The target was HypA, a hydrogenase maturation factor from Nostoc punctiforme. Its site consisted mainly of strands and adjoining loops, with hydrophobic side chains lying among charged ones.

Target sequence: MHEFGITQNIVAIVTEHAKGAKVQRVLLEIGKLSAIMPDAIRFCFDICTQGTVLEGATLEILEIPGLGRCRQCGGEIYLDKPFGICNCGSVQLDLITGEELKIKEIEIEELCV

Starting antibody Fv: VH: QITLKESGPTLVKPTQTLTLTCTFSGFSLDEDGVGVSWIRQPPGKALEWLASINSRDYNDNNPSLKSRLTVTKDTSKNQVVLTMTNMDPVDTATYYCARFVLPDYSERKLDVWGQGTLVTVSS VL: DIQMTQSPSSLSTSVGDRVTITCRASQGVSSVLAWYQQKPGKAPKLLIYAALLRQSGVASRFSGSGSGTDFTFTISSLQPEDVATYFCQQSYGHPWTFGQGTKLEIK

Modelled complex:
């Protein structure tokens, strides 16, 4: 499963950053225009984290909308598909965002304090 | 410290043109992902977004007011100017300028607001 | 225009209580939604952006959730200084629009 392999990689990266500390929360950014289904990642996360420092961690997902930049006026508008119409009426848009897969935040158990 | 302050007339007669200046400090409109927005609030009513301007000369106006609004900037003076033509008593409101930021493209927000200025349109 | 509808329009509750305010968009706004606090005679103050992210310097008792069309703002334990009007705002669609607000008072 595509999302299963992605989730395994996420867990590996987070595990390495945690350096043995228990992970309490992971915040992911997933692009709206990616082929990645957030619900599938949530399902795989529960499976892939068993027996790791991430077991029981909260997974939060922020879905990143597509962002287009207009070639005519320079305006930036959000898109839910890889095309659209700028507020100025132009269809000449460069796609800036929407295909992200990013670990934005990791909350780990503090070892000192 | 980031601040914005609105200045201009507090009383305008119907049909006159309103000009408001937003003077800000602590950031520059030369920065990517930063802009200034104008928002108004009629007494006891909801906020209404009027216009925004950013570092890339993008000037965006509320479609319902587009023919009446002009927003310009002077980056060297840290100023943004709102011009609104043909004022009417229904335009009586507190006018705010605010910084908008788009730091990660998913996080568009109006993070710092000016104190606002009440503009009354009356004969 | 994307209409933002808040519920309830006003709320009176006790210090220490959990407060929940909802915001519904007439069209999907993804997660591009913010929550503001406004005290009488003052400018709005940003509390929550991107539906769920707390602005720097904002107390941890304030939180947000939701995506698409249905959003929730929560104060986990109401404090006296939280008396204000709270409103949501979308900046996904054009024009940017605000909810009419929820006035929060203490009994």
């Amino acid at each position: 499963m595509h999302e299963f392999g992605i989730t395994q990689n996420i867990v590996a990266i987070v595990t390495e950053h945690a350096k043995g500390a228990k992970v309490q929360r992971v915040l992911l950014e997933i692009g709206k225009l990616s082929a990645i289904m957030p619900d599938a990642i949530r399902f795989c996360f529960d499976i892939c984290t068993q027996g790791t420092v991430l077991e029981g961690a909260t997974l939060e997902i922020l879905e990143i909308p597509g962002l287009g930049r207009c070639r005519q006026c320079g305006g930036e508008i959000y898109l839910d598909k890889p095309f659209g119409i700028c507020n100025c009426g132009s269809v000449q848009l460069d796609l800036i965002t929407g295909e992200e897969l990013k670990i934005k935040e990791i909350e780990i158990e503090e070892l000192c304090v | 410290q980031i601040t914005l302050k609105e200045s201009g007339p507090t009383l305008v007669k119907p049909t006159q043109t309103l000009t408001l200046t937003c003077t800000f400090s602590g950031f520059s409109l030369d920065e990517d992902g930063v802009g200034v927005s104008w928002i108004r609030q009629p007494p006891g009513k909801a906020l209404e977004w009027l216009a925004s301007i950013n570092s890339r000369d993008y000037n965006d106006n509320n479609p319902s007011l587009k023919s009446r609004l002009t927003v310009t900037k002077d980056t060297s003076k840290n100023q943004v100017v709102l011009t609104m033509t043909n004022m009417d008593p229904v335009d009586t409101a507190t006018y705010y300028c605010a910084r908008f930021v788009l730091p990660d493209y998913s996080e568009r927000k109006l993070d710092v607001w000016g104190q606002g200025t009440l503009v009354t349109v009356s004969s | 225009d994307i209409q933002m509808t808040q519920s309830p329009s006003s709320l009176s509750t006790s210090v220490g209580d959990r407060v929940t305010i909802t915001c519904r968009a007439s069209q999907g706004v993804s997660s591009v939604l913010a929550w503001y606090q406004q005290k009488p005679g003052k400018a709005p103050k940003l509390l929550i952006y991107a539906a769920l992210l707390r602005q720097s310097g904002v107390a941890s008792r304030f939180s947000g959730s939701g995506s698409g069309t249905d959003f929730t703002f929560t104060i986990s334990s109401l404090q006296p200084e939280d008396v204000a009007t709270y409103f949501c705002q979308q900046s996904y669609g054009h024009p940017w629009t605000f909810g009419q607000g929820t006035k929060l008072e203490i009994k």

All structures were modelled, so every effect on binding is a prediction rather than a measurement. Numbering is sequential along each chain; antibody residues are marked heavy or light, and unmarked residues belong to HypA.

Step 1 made heavy Phe100Tyr in CDR-H3, where phenylalanine had no stable target contact. With this substitution, predicted binding improved slightly, and it was kept. The tyrosine grazed Glu76, and heavy Leu102 now packed against the same residue. The added hydroxyl may suit this polar spot.

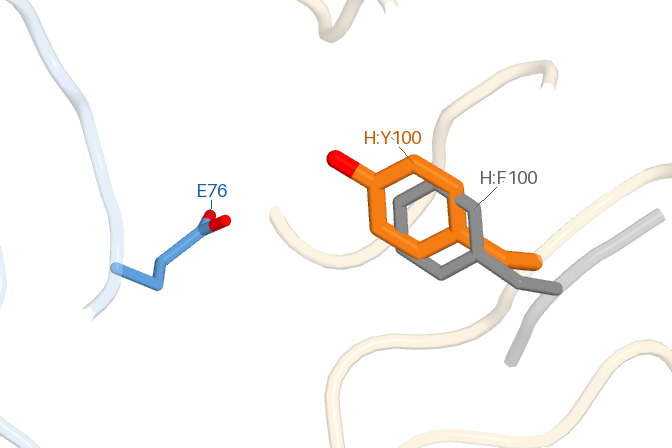
Heavy Phe100Tyr is shown with Glu76, the old side chain in gray, the new one in orange and the target in blue. Dashes in these pictures mark polar contacts in a single prediction; only those that persist from model to model count as bonds in the text.

Step 2 combined heavy Asp32Glu/Tyr105Glu with light Ser31Asp/Tyr92Met. Heavy Asp32 had grazed Arg69, heavy Tyr105 had no stable contact, light Ser31 hydrogen-bonded to the Glu63 backbone, and light Tyr92 rested on Tyr78. Versus the best design so far, the variant was predicted to bind about equally well and was set aside. Heavy Glu32 and heavy Glu105 formed salt bridges with Arg69 and Lys104, respectively, while light Asp31 met Leu62 and light Met92 stayed on Tyr78. Repulsion between heavy Glu105 and Glu29, together with the lost hydrogen bond, may have offset the gains.

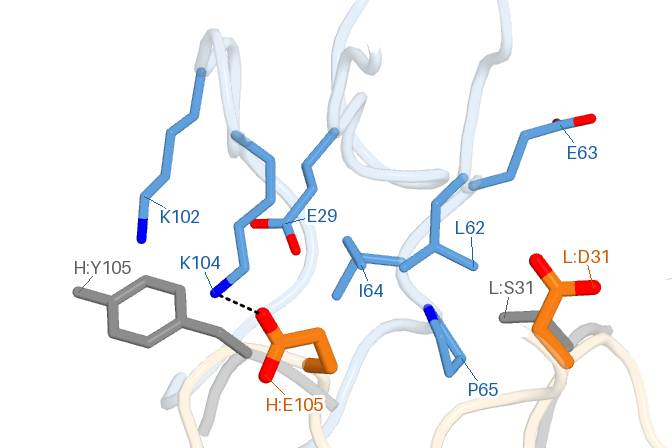
Heavy Tyr105Glu and light Ser31Asp are shown with Glu29, Leu62, Glu63 and Lys104.

Step 3 introduced heavy Asp30Ser/Arg56Lys/Pro103Gly/Arg108Asp. Only the arginines had engaged the target: heavy Arg56 in CDR-H2 lay against Gly74 near Arg69, and heavy Arg108 in CDR-H3 hydrogen-bonded to the Glu76 backbone. Computed affinity was similar, and the variant was not retained. The antibody shifted, leaving the lysine skimming Gly74 and the aspartate skimming Tyr78. New packing of heavy Tyr105 against Glu29, Leu62 and Ile64 perhaps compensated for lost CDR-H2 contacts.

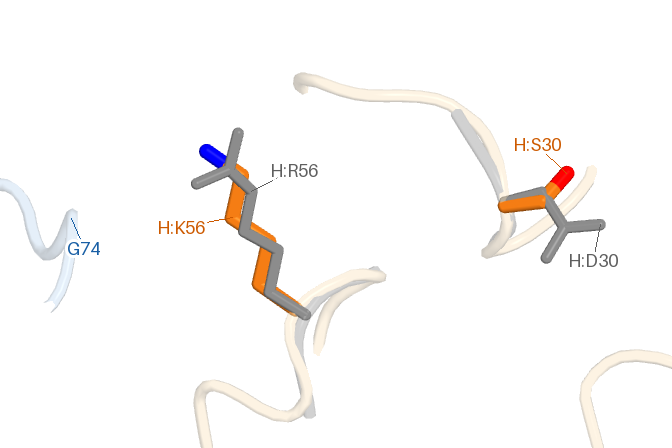
Heavy Asp30Ser/Arg56Lys is shown with Gly74, the old binder superimposed on the new pose.

Step 4 paired heavy Arg56His with light Tyr92Lys, replacing residues that touched Gly74 and Tyr78, respectively. When assessed, the variant fell far below the best design so far in predicted binding and was dropped. No reliable binding geometry emerged, so contacts could not explain the loss or assign it to either substitution.

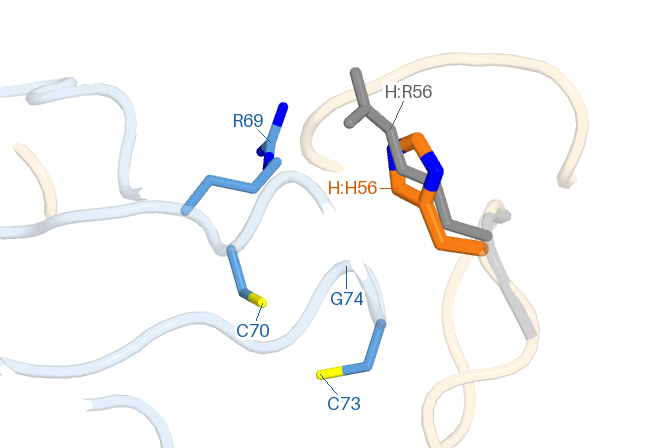
Heavy Arg56His is shown with Arg69, Cys70, Cys73 and Gly74.

Step 5 joined heavy Tyr100Lys/Tyr105Asp to light Ser31Ala/Val32Asn. Heavy Tyr100 had grazed Glu76, heavy Tyr105 lacked a stable partner, light Ser31 bonded to the Glu63 backbone, and light Val32 lay against Pro65 and Tyr78. The computed effect on binding was strongly unfavorable, and the set was discarded. The antibody could not be placed with confidence. Polar asparagine may suit the Pro65 and Tyr78 patch poorly, but that change was not isolated.

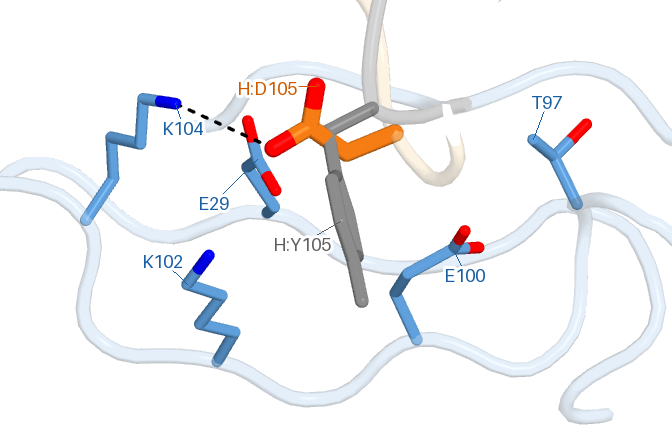
Heavy Tyr105Asp is shown with Glu29, Thr97, Glu100, Lys102 and Lys104.

Step 6 made heavy Asp30Ser/Gly35Arg/Tyr100Phe/Asp104Pro. The first two positions, in CDR-H1, had no stable contacts, while the last two lightly touched Glu76 and Thr97, respectively. On this prediction, the substitutions would make binding much weaker, and they were rejected. The modelled complex was too uncertain to reveal why.

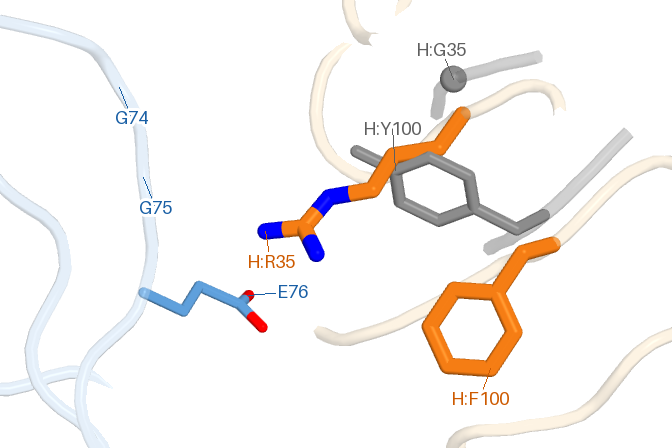
Heavy Gly35Arg/Tyr100Phe is shown with Gly74, Gly75 and Glu76.

Step 7 tested heavy Arg108Pro alone, replacing the arginine bonded to the Glu76 backbone. Here, predicted binding became far worse, and arginine stayed. No dependable pose was obtained. Proline cannot donate a hydrogen bond and restricts the backbone, which this version of CDR-H3 may have tolerated poorly.

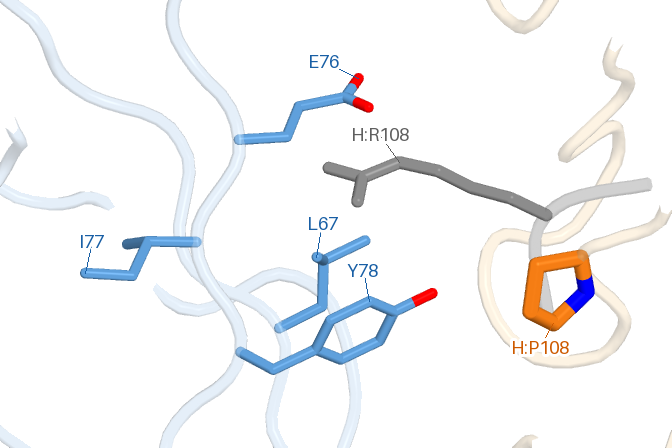
Heavy Arg108Pro is shown with Leu67, Glu76, Ile77 and Tyr78.

Step 8 tested heavy Gly35Arg alone, at a glycine with no stable contact. Versus the best design so far, the variant was expected to bind worse and was not kept. The arginine formed a salt bridge with Glu76, but heavy Asn54 and heavy Arg56 lost their hold on Gly74. Accommodating the long side chain may have cost more in this setting than the charge pair returned.

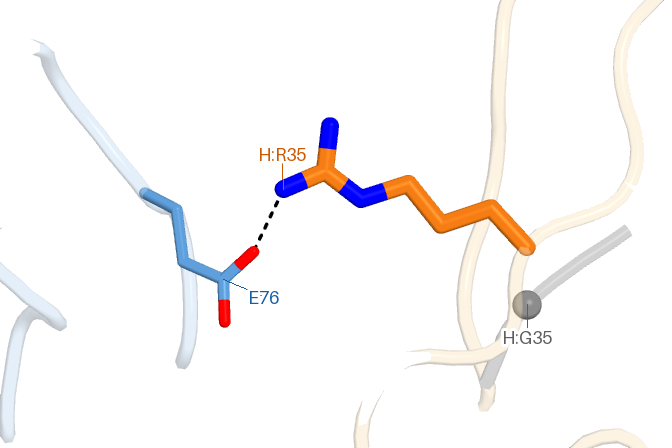
Heavy Gly35Arg is shown with Glu76.

Step 9 combined heavy Arg108His with light Leu53Gln. The arginine had bonded to the Glu76 backbone, and the CDR-L2 leucine had rested on Leu62. Modelled affinity was similar, so the best design so far stood. Histidine hydrogen-bonded to Glu76 and Tyr78 and packed against the latter, whereas glutamine scarcely reached Leu62. The light chain also lost other contacts with Leu62 and Glu63, possibly cancelling a gain from histidine.

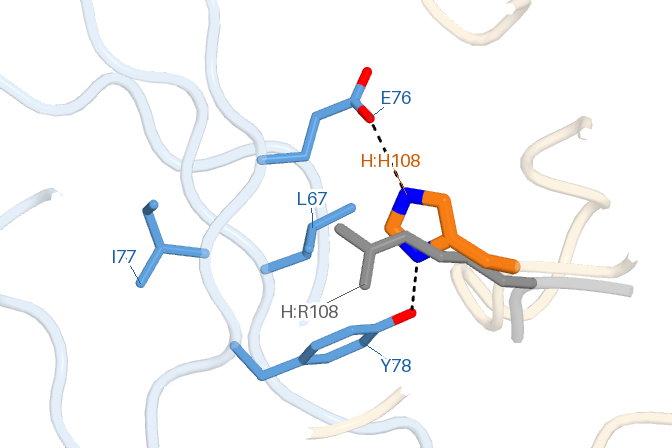
Heavy Arg108His is shown with Leu67, Glu76, Ile77 and Tyr78.

Step 10 again exchanged the Glu76-bonded arginine through heavy Arg108His, now with light His94Ser, at a CDR-L3 residue that had grazed Asn87. On assessment, the variant slightly outperformed the best design so far in predicted binding, and both substitutions were carried forward. Heavy His108 repeated its Glu76 and Tyr78 contacts, light Ser94 found no stable partner, and light Leu52 gained packing against Leu62. The histidine contacts plausibly helped once the hydrophobic cover over Leu62 was preserved, although neither change was tested alone.

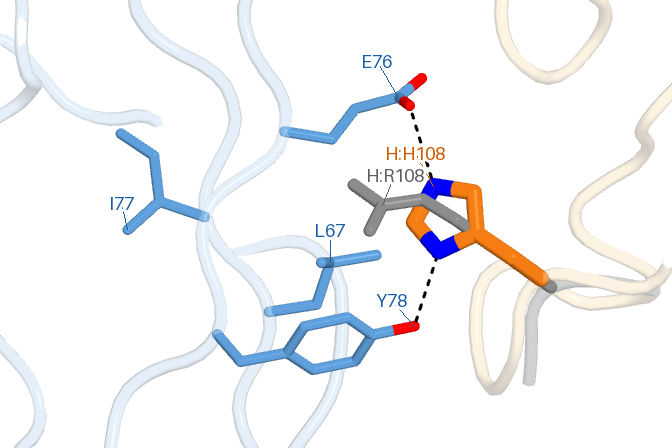
Heavy Arg108His is shown beside Leu67, Glu76, Ile77 and Tyr78.

Step 11 introduced heavy Gly35Arg/Asp104Pro/His108Pro with light Leu52Ile. Heavy Gly35 had no stable contact, heavy Asp104 now paired with Lys104, heavy His108 engaged Glu76 and Tyr78, and light Leu52 touched Leu62. The predicted effect on binding was strongly favorable, and all four were retained. Heavy Arg35 formed a salt bridge with Glu76, heavy Pro104 packed against Ile96, heavy Pro108 grazed Tyr78, and light Ile52 stayed on Leu62. CDR-H2 also gained hydrogen bonds to the backbone of Arg71 and Cys73. Each new heavy-chain residue had earlier appeared in a poorer variant, which suggests that they depended on context. Together, the prolines may have shaped CDR-H3 to accommodate the arginine.

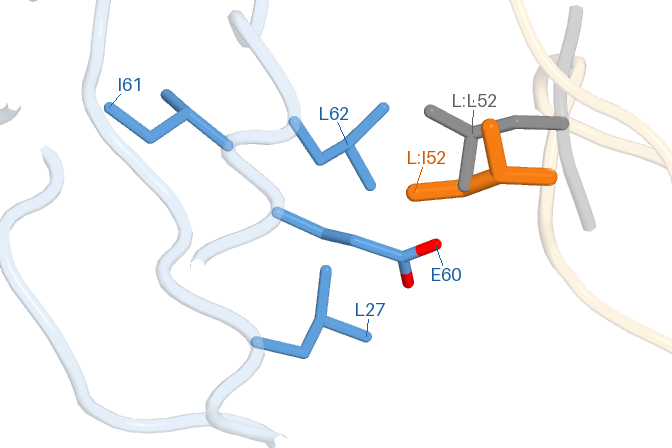
Light Leu52Ile is shown with Leu27, Glu60, Ile61 and Leu62.

Step 12 made heavy Arg35Trp/Arg56Lys. The first arginine had paired with Glu76; the second had bonded to the backbone of Arg71 and Gln72 and lain against Cys73 and Gly74. By this prediction, the pair would weaken binding, so both arginines remained. Tryptophan packed against and hydrogen-bonded to Glu76 but offered no opposite charge, while lysine lost the backbone bonds and sat near positively charged Arg69. Either change could have been responsible.

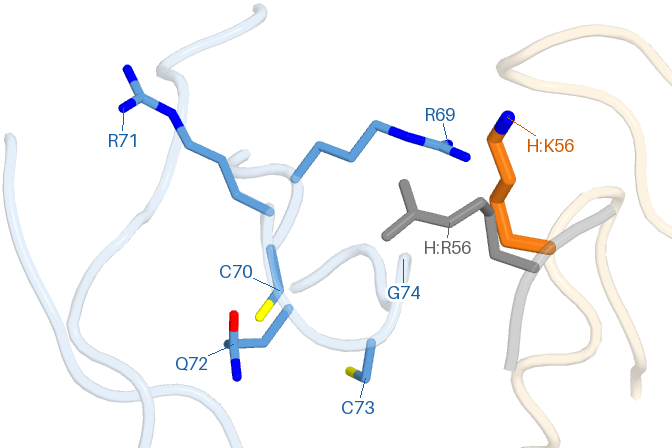
Heavy Arg56Lys is shown with the target segment from Arg69 to Gly74.

Step 13 paired heavy Asn59Thr in CDR-H2 with the reversion light Ser94His; neither old residue had a stable contact. For this pair, predicted binding became slightly better, and both were kept. Neither new residue engaged the target, so direct contacts did not explain the gain. Elsewhere in CDR-H2, heavy Asn54 gained a hydrogen bond to Glu76, while bonds to the Arg71 and Cys73 backbone were lost.

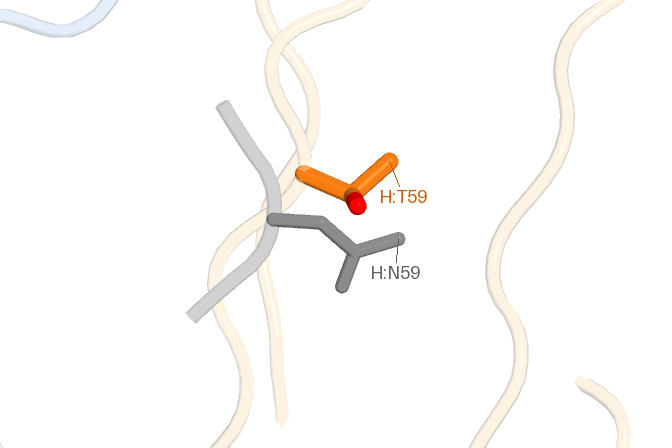
Heavy Asn59Thr is shown, with no target residue near enough to draw.

Step 14 made light Ser30Leu/Ile52Gly, at residues resting on Pro65 and Leu62, respectively. Versus the best design so far, the variant was computed to bind worse and was discarded. Leucine reached Lys32 and Glu63 as well as Pro65, but glycine hardly met Leu62, and light Val32 left Tyr78. The lost hydrophobic packing probably outweighed the new contacts.

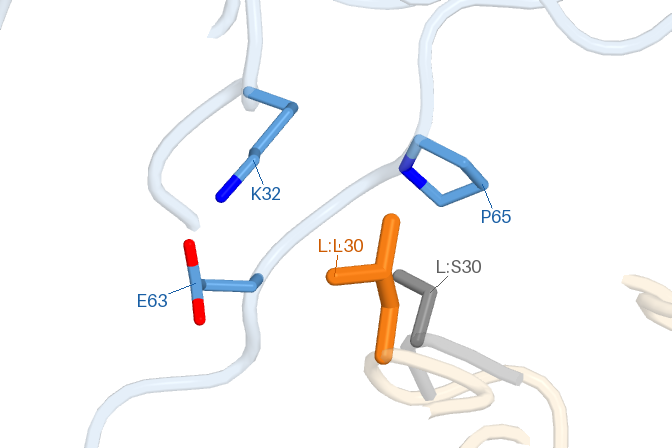
Light Ser30Leu is shown with Lys32, Glu63 and Pro65.

The best design overall came from step 13. It carried heavy Gly35Arg/Asn59Thr/Phe100Tyr/Asp104Pro/Arg108Pro and light Leu52Ile, and was predicted to bind far better than the starting antibody, with a confidently modelled interface.

Final sequence: VH: QITLKESGPTLVKPTQTLTLTCTFSGFSLDEDGVRVSWIRQPPGKALEWLASINSRDYTDNNPSLKSRLTVTKDTSKNQVVLTMTNMDPVDTATYYCARYVLPPYSEPKLDVWGQGTLVTVSS VL: DIQMTQSPSSLSTSVGDRVTITCRASQGVSSVLAWYQQKPGKAPKLLIYAAILRQSGVASRFSGSGSGTDFTFTISSLQPEDVATYFCQQSYGHPWTFGQGTKLEIK

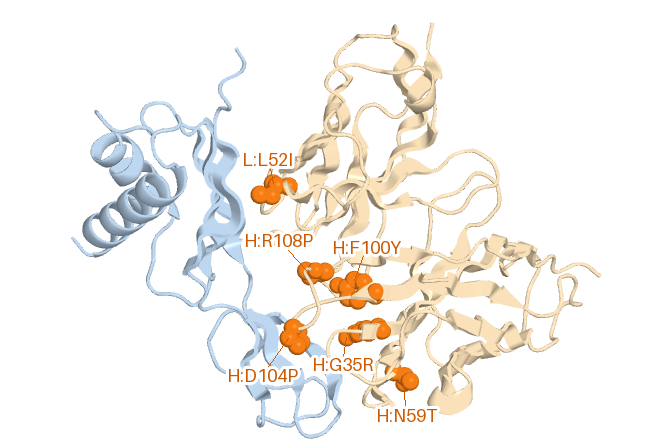
The final complex is shown with the target in pale blue, the binder in pale orange and side chains differing from the start as orange spheres.

The predictions favored a polar grip on Glu76 supported by hydrophobic packing. In the heavy chain, this meant arginine at 35 and asparagine at 54 engaging Glu76, leucine at 102 against it, and arginine at 56 and tyrosine at 58 around Gly74. Prolines at heavy 103 and 104 covered Leu67, Ile96 and Thr97, and acidic residues at heavy 32 and 107 paired with Arg69 and Lys104. In the light chain, the favored pattern placed nonpolar side chains at 50, 52 and 53 over Leu62, serine at 31 on the Glu63 backbone, and valine at 32 and tyrosine at 92 against Tyr78. The predictions argued against removing that packing or making it polar, and against introducing heavy Arg35 or heavy Pro108 alone: these were favored only together, in the company of heavy Pro104 and light Ile52.